Our target was KhpA, a bacterial RNA-binding protein. The site was a mostly helical face, where aromatic and aliphatic side chains lay among charged ones, and the binder was a nanobody. Every structure and outcome here was computed, with effects on binding read from models of the complex and never measured.

The target sequence: MKEFIEFIAKHLVDNPDTVQLEESTPDEKTIELTLKVGAEDVGKVIGKQGKTAQAMRTLLTAIAAKEGKRAILKILD

The starting nanobody: EVQLVESGGGLVQPGGSLRLSCAASGFSSRNNVMGWFRQAPGQEREFVALIFWGVGYTDYSDSARGRFTISRDNAKNTVYLQMNSLKPEDTGVYFCAAFVITRRRGPSLNLYWGQGTQVTVSS

Computed backbone of the complex, before any changes:
């Protein structure tokens, strides 16, 4: 799960080595991914009008539904 | 321009089989995710299957697992969904989806949808 979001983020940013993705399970029905990138790359993972972030959230939601879980993607700016 | 063209839908009896195709154009086959979603009348579009380019990973919804198989022909840039043991509950419009990384005007991840193909499972 987090591998796919990490893979995508590293291909969107100028500085892939600064990409950090943390997975947590705040409860049994929720998976939370926190994505941190270099400050200059935050706009690249959010995208114009948030479209890139929305696409990543759609993908994450689809994958998490297999496990009967909801998914939250946080992008730290 | 990205285009996704679905085909292979139709009317089939319970227990039957269909193979859906999604011909993709306008993007590189590398580093993309493609898949199938479906929508029954009055329902939200739901996940069916995904195939991840580059890592060779596939994923299925619980309802599709064991009955449906997603595959890809890289030479034709086409994604398939083989649907076996079809049930009336599988009835709906099946949409091809592509999550495409583009770099032409700066990097972005874009979600594209096909027009959909109708699958009807009825006696």
């Amino acid at each position: 799960m987090k591998e796919f979001i990490e893979f995508i983020a590293k291909h969107l940013v100028d500085n892939p080595d600064t990409v950090q993705l943390e997975e947590s399970t705040p409860d049994e029905k929720t998976i939370e991914l926190t994505l941190k990138v270099g400050a200059e790359d935050v706009g690249k993972v959010i995208g114009k009008q948030g479209k890139t972030a929305q696409a990543m959230r759609t993908l994450l939601t689809a994958i998490a539904a297999k496990e009967g879980k909801r998914a939250i993607l946080k992008i730290l700016d | 321009e990205v285009q996704l063209v679905e085909s292979g839908g139709g009317l089939v009896q319970p227990g039957g089989s269909l193979r859906l195709s999604c011909a993709a154009s306008g993007f590189s086959s590398r580093n993309n995710v493609m898949g199938w979603f479906r929508q029954a009348p009055g329902q939200e579009r739901e996940f069916v299957a995904l195939i991840f380019w580059g890592v060779g990973y596939t994923d299925y919804s619980d309802s599709a697992r064991g009955r449906f198989t997603i595959s890809r022909d890289n030479a034709k840039n086409t994604v398939y969904l083989q649907m076996n043991s079809l049930k009336p509950e599988d009835t709906g419009v099946y949409f091809c989806a592509a999550f495409v990384i583009t770099r032409r005007r700066g990097p972005s991840l874009n979600l594209y949808w096909g027009q959909g193909t109708q699958v009807t499972v009825s006696s």

Numbering ran sequentially along each chain, without an antibody scheme. In each round, a script altered the best design so far, which we will call the incumbent.

## Round 1: Position 52

Changing Phe52 to Ile, in the binder's CDR2, gave higher predicted affinity. The phenylalanine had rested against the target's Phe4 and Ile63; isoleucine kept Phe4 and met Phe7 instead. The binder's Val33 also gained contact with target Phe4 and Ile8, although some packing elsewhere was lost. Perhaps the smaller hydrophobic side chain let its neighbors settle against the helix. This design became the incumbent.

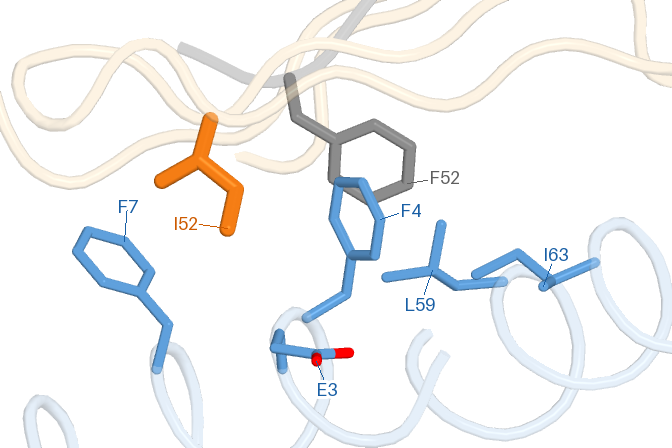
Phe52 to Ile, with the old side chain gray, the new one orange, and target residues including Phe4, Phe7 and Ile63 blue. Only one of the repeated predictions is pictured each time, with dashes for its possible hydrogen bonds; only those that persist from model to model count as bonds in the text.

## Round 2: Positions 32, 50 and 110

Together, Asn32 to Arg in CDR1, Leu50 to Val in CDR2 and Asn110 to Asp in CDR3 left predicted binding about the same. Position 32 still only grazed target Phe7. Valine kept the target's Phe4 but lost Leu59 and Ile63, while Asp110 formed a new salt bridge to target Lys51. Gain and loss may have cancelled, and the incumbent stayed.

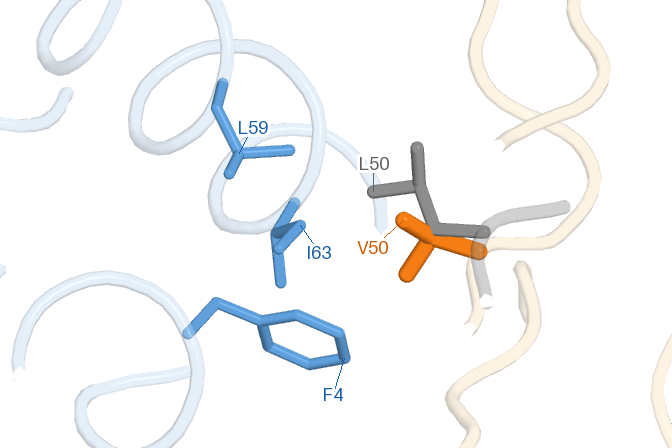
Leu50 to Val beside target Phe4, Leu59 and Ile63.

## Round 3: Positions 55, 59 and 110

Val55 to Ile and Asp59 to Gly in CDR2, with Asn110 to Gln in CDR3, ranked worse. In the incumbent, Val55 touched target Phe7, Asp59 lay against Phe4 and paired with Lys66, and Asn110 had no lasting partner. The variant could not be placed reliably. Removing the salt bridge was a plausible cost, but no single change could be blamed.

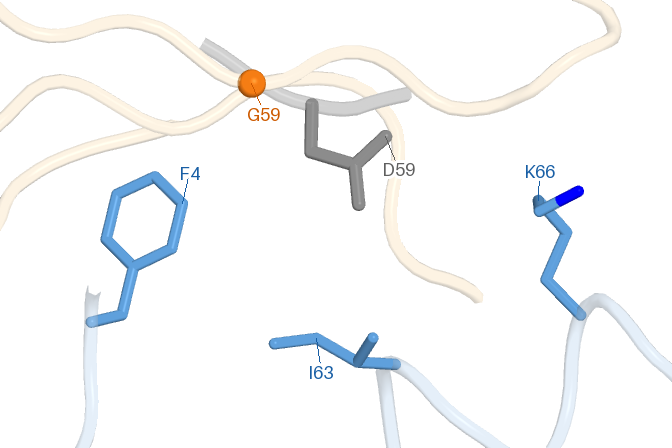
Asp59 to Gly near target Phe4, Ile63 and Lys66.

## Round 4: Positions 101, 108 and 111

With Ile101 to Val, Ser108 to Asp and Leu111 to Phe, all in CDR3, predicted binding was far weaker. Ile101 had nestled among the target's Phe7, Ile8, His11 and Leu12, Ser108 had skimmed Leu12 and Thr52, and Leu111 had leaned on Thr58. No dependable complex emerged, so the effects of trimming a side chain, adding charge and adding bulk remained entangled.

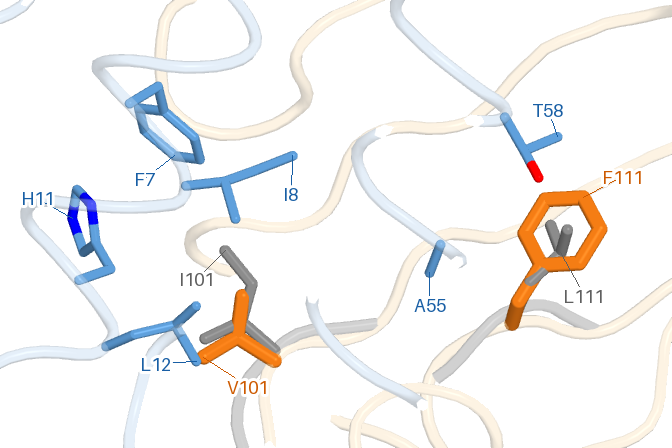
Ile101 to Val and Leu111 to Phe, laid onto the earlier design's pose, with target residues including Ile8, His11 and Thr58.

## Round 5: Position 30

Arg30 to Ser in CDR1 made no real difference to predicted affinity. Both residues merely brushed target Phe7, suggesting that arginine's length and charge contributed little here. The change was not kept.

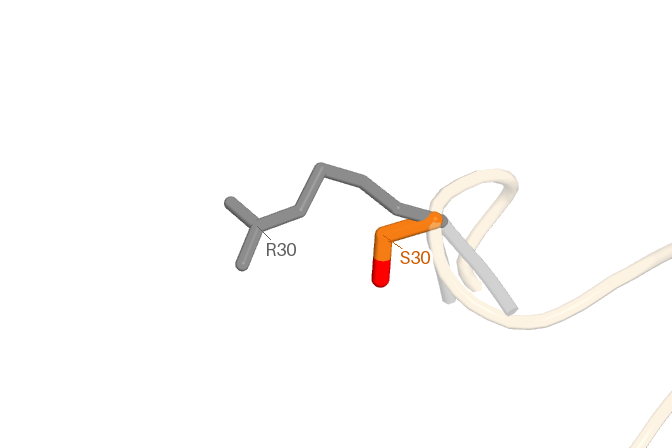
Arg30 to Ser, with no target residue close enough to draw.

## Round 6: Position 99

Phe99 to Val in CDR3 was computed to be strongly unfavorable. The ring had sat against target Leu59, and the variant had no trustworthy placement. Valine is hydrophobic too, but it was probably too short to fill the same space.

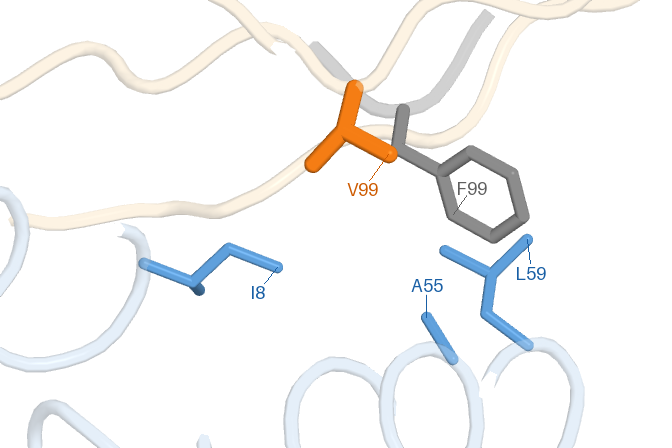
Phe99 to Val facing target Ile8, Ala55 and Leu59.

## Round 7: Position 50

After Leu50 to Phe in CDR2, predicted affinity was lower. Leucine had spanned the target's Phe4, Leu59 and Ile63. The ring lost Leu59, and the binder's Val55 came away from target Phe7. A larger, flatter side chain apparently fitted this hydrophobic patch less well.

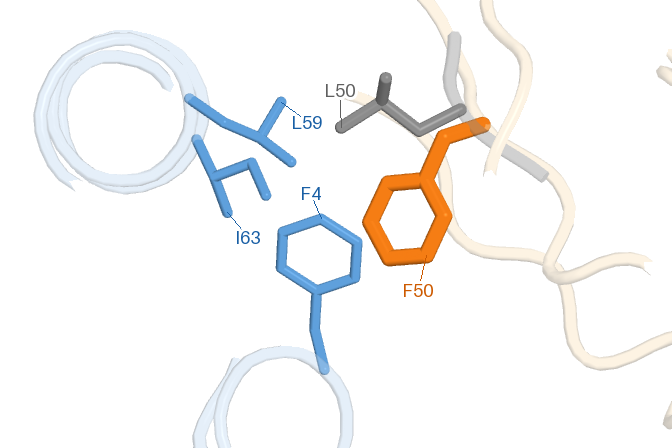
Leu50 to Phe among target Phe4, Leu59 and Ile63.

## Round 8: Position 103

Arg103 to Phe in CDR3 made predicted binding weaker. Arginine had donated a hydrogen bond to the backbone of target Leu12 and formed a salt bridge with Asp14 in the adjoining loop. Phenylalanine could do neither and only grazed target His11, so the lost polar contacts were the likely cause.

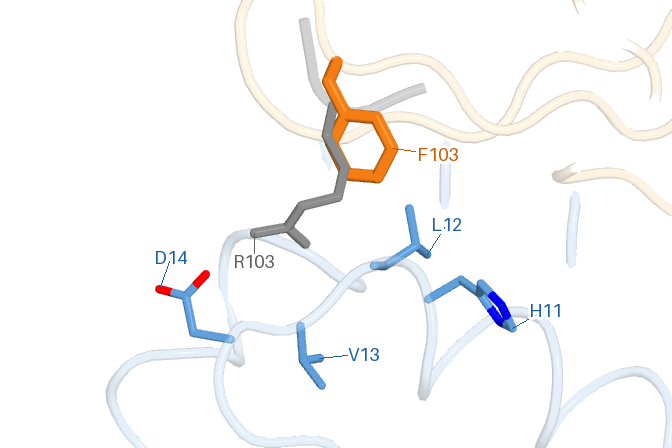
Arg103 to Phe beside target His11, Leu12, Val13 and Asp14.

## Round 9: Position 59

The variant carrying Asp59 to Trp in CDR2 ranked worse. Tryptophan still met target Phe4 but gave up the salt bridge to Lys66, and the binder's Val55 lost target Phe7. Like round 3, this was consistent with a preference for negative charge opposite that lysine.

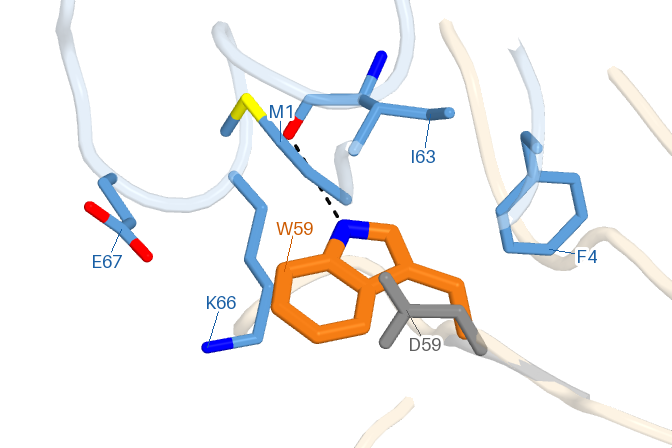
Asp59 to Trp with target residues including Phe4, Ile63 and Lys66.

## Round 10: Position 32

Asn32 to Ala in CDR1 was computed to be roughly neutral. Either residue made only glancing contact with target Phe7. The neighboring binder residue Val33 picked up that ring without evident benefit, and the incumbent from round 1 remained.

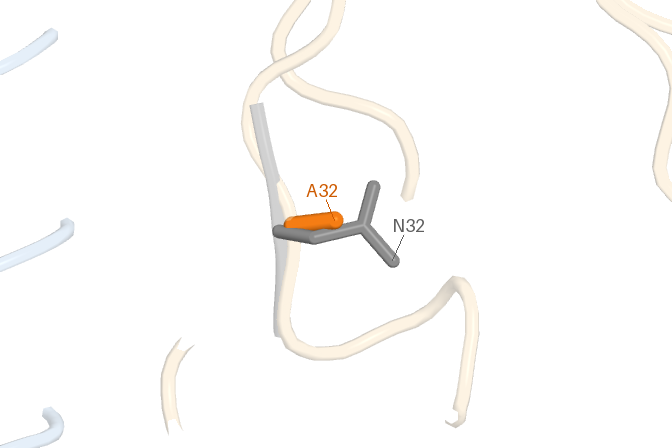
Asn32 to Ala, with no target residue in drawing range.

## Round 11: Position 99

With Phe99 to Trp in CDR3, predicted binding was stronger. Tryptophan retained target Leu59, extended over Ala55 and Thr58, and made a hydrogen bond to the Ala55 backbone. The binder's Tyr57 also gained a hydrogen bond to target Glu3. The indole offered a broader surface and an NH donor that phenylalanine lacks, and both may have helped. Trp99 joined Ile52 in the incumbent.

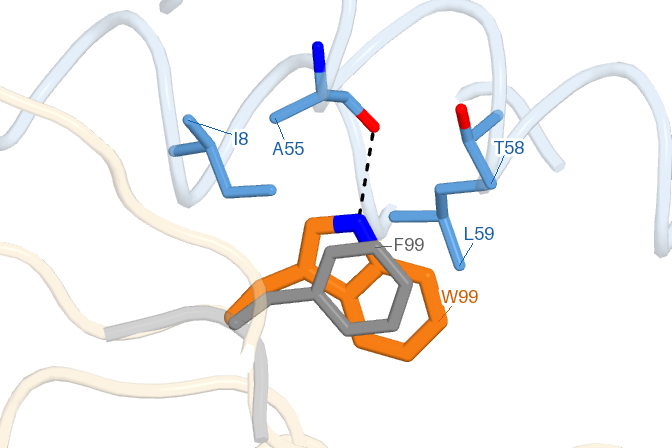
Phe99 to Trp facing target Ile8, Ala55, Thr58 and Leu59.

## Round 12: Position 101

Ile101 to Met in CDR3 gave lower predicted affinity. In this incumbent, isoleucine contacted target Ile8 and His11. Methionine reached Phe7 and Leu12 as well, but the binder's Trp99 lost target Thr58. That loss, or the cost of ordering a flexible chain, may have outweighed the wider reach.

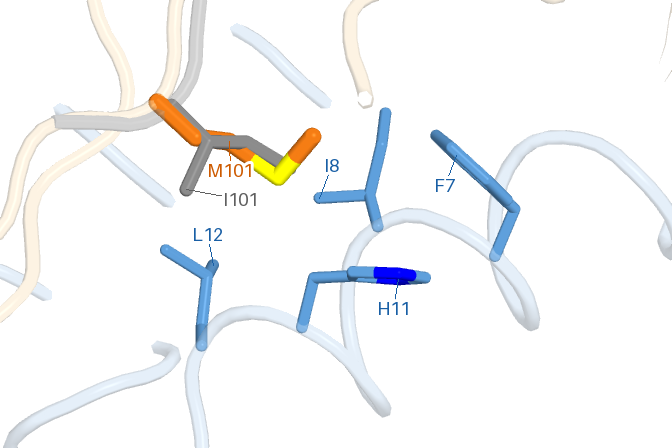
Ile101 to Met among target Phe7, Ile8, His11 and Leu12.

## Round 13: Position 52

Back in CDR2, Ile52 to Ser was computed to be unfavorable. Serine still touched target Phe4 and Phe7, but a small polar group presumably covered those rings poorly. Elsewhere in the binder, Val33 gained target Phe7, Val55 lost it, and Tyr57 lost its hydrogen bond to target Glu3.

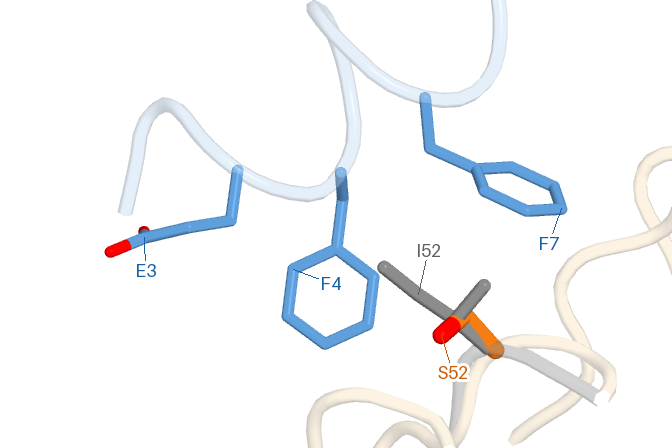
Ile52 to Ser beside target Glu3, Phe4 and Phe7.

## Round 14: Positions 33, 99 and 107

Val33 to Met in CDR1, combined with Trp99 to Val and Pro107 to Phe in CDR3, ranked far worse. Val33 had contacted the target's Phe4, Ile8 and Leu59, Trp99 its Ala55, Thr58 and Leu59, and Pro107 its Leu12 and Lys44. The new arrangement was too uncertain to read. Given round 6, valine at 99 was a likely contributor, though the other changes could also have hurt.

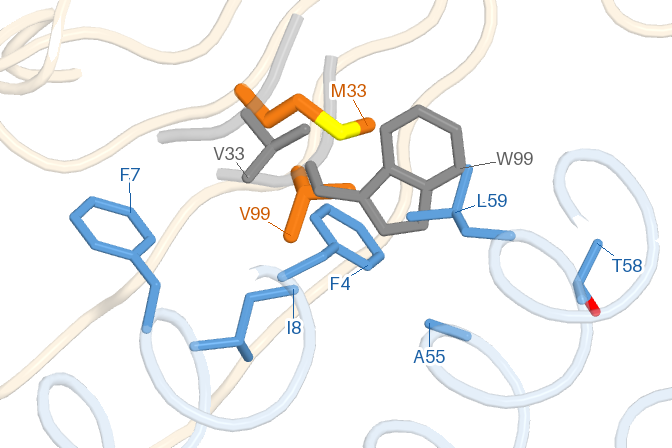
Trp99 to Val and Val33 to Met, with target residues including Phe4, Ile8, Ala55 and Leu59.

## Round 15: Positions 32, 54 and 55

For Asn32 to Ala in CDR1, with Gly54 to Thr and Val55 to Thr in CDR2, predicted affinity was higher. Position 32 still skimmed target Phe7, Thr54 newly brushed it, and position 55 let go of it. Meanwhile the binder's Val33 gained that ring, and Ile101 gained target Leu12. The benefit may have been indirect, through a shift in the loops. Ala32 alone had been neutral on the earlier incumbent, and neither threonine was tested separately. All three changes were carried forward.

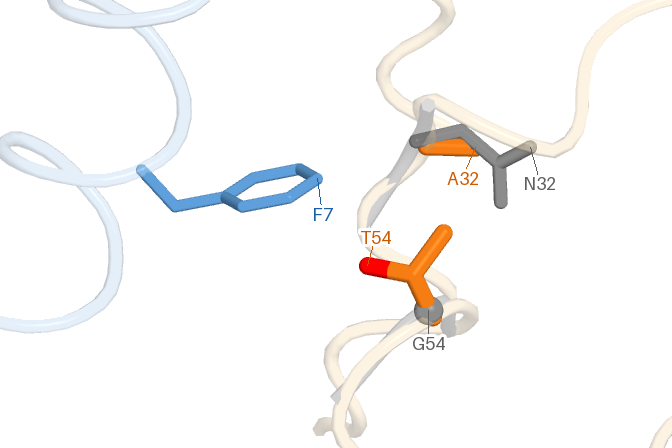
Asn32 to Ala and Gly54 to Thr near target Phe7.

## Round 16: Position 29

Following Ser29 to Phe in CDR1, predicted binding was weaker. Neither residue held a stable contact with the target, so direct interactions did not explain it. The binder's Asn31 did lose target His11, and Tyr60 lost a backbone hydrogen bond to target Lys66, possibly reflecting a wider shift.

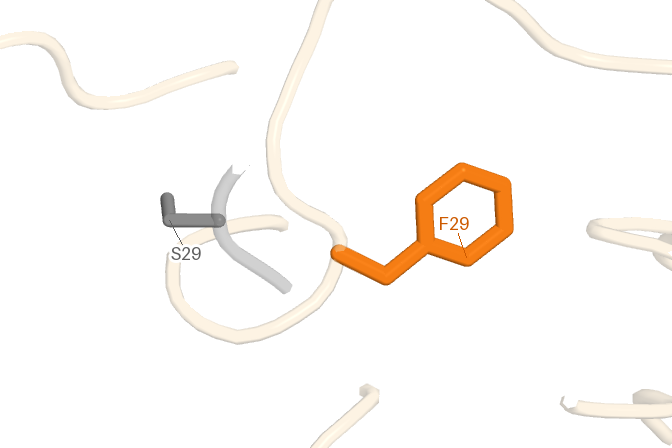
Ser29 to Phe, with the old binder laid onto the new pose and no target residue near enough to draw.

## Round 17: Position 28

Ser28 to Thr in CDR1 ranked about level with the incumbent and was not adopted. Neither residue steadily engaged the target. The bond from binder Tyr60 to target Lys66 disappeared here too, suggesting that its loss alone had not decided the previous round.

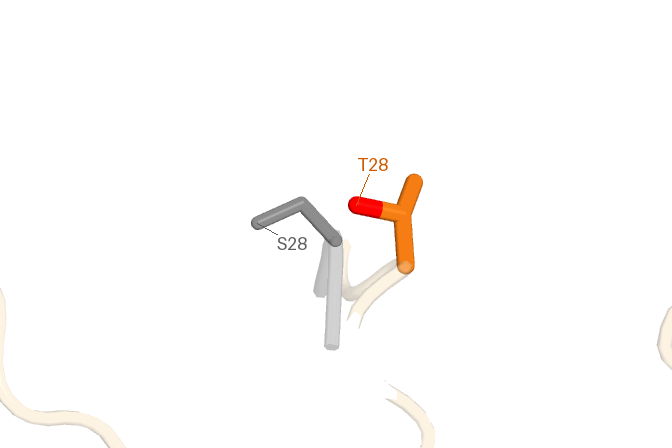
Ser28 to Thr, with no target residue close enough to show.

## Round 18: Positions 54, 57 and 101

Thr54 to Ile and Tyr57 to Phe in CDR2, plus Ile101 to Val in CDR3, were computed to be unfavorable. Ile54 made fuller contact with target Phe7. Phe57 stayed against the target's Glu3 and Phe4 but, lacking a hydroxyl, lost the hydrogen bond to Glu3. Val101 kept target His11 and Leu12 while losing Phe7 and Ile8, and the binder's Asn31 slipped off His11. Any of these losses might have mattered.

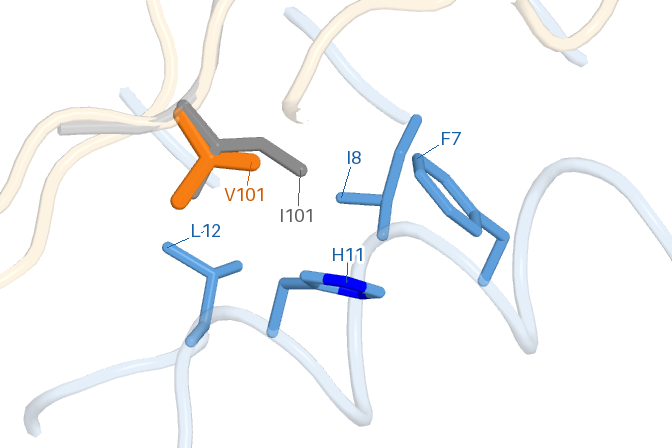
Ile101 to Val among target Phe7, Ile8, His11 and Leu12.

## What the predictions favored

The best design was the incumbent from round 15, carrying Asn32 to Ala, Phe52 to Ile, Gly54 to Thr, Val55 to Thr and Phe99 to Trp. It ranked far better than the start, and its interface was predicted with moderate confidence.

Its sequence: EVQLVESGGGLVQPGGSLRLSCAASGFSSRNAVMGWFRQAPGQEREFVALIIWTTGYTDYSDSARGRFTISRDNAKNTVYLQMNSLKPEDTGVYFCAAWVITRRRGPSLNLYWGQGTQVTVSS

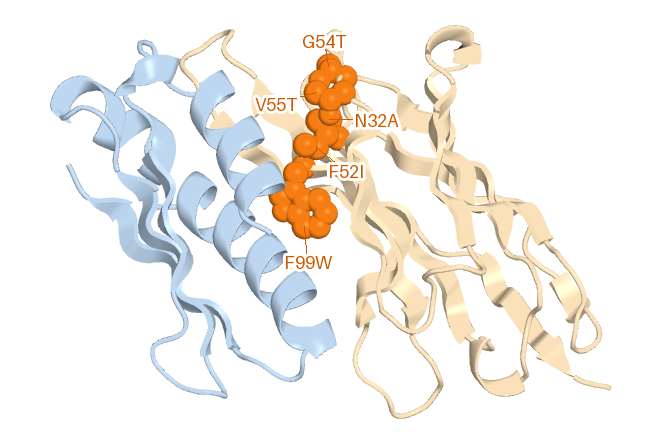
The whole final complex, with the target pale blue, the binder pale orange and side chains that differed from the start as orange spheres.

The predictions favored a closely fitted hydrophobic center. The binder's Val33, Leu50 and Ile52 covered the target's Phe4 and its neighbors, with leucine preferred to phenylalanine at 50, and isoleucine to phenylalanine or serine at 52. In CDR3, they favored a large aromatic at 99, best of all tryptophan bonded to the backbone of target Ala55, and isoleucine at 101 against target Ile8 and His11. The binder's Pro107, Leu109 and Leu111 and framework Phe37 and Phe47 extended this surface, though none was tested alone.

Around that center, the models favored polar partners: the binder's Asp59 for target Lys66, Arg103 for target Asp14 and the nearby backbone, and, less certainly, Tyr57 for target Glu3. They argued against shrinking position 99, putting methionine at 101, adding a ring at 29, or trading either charged residue for an aromatic one.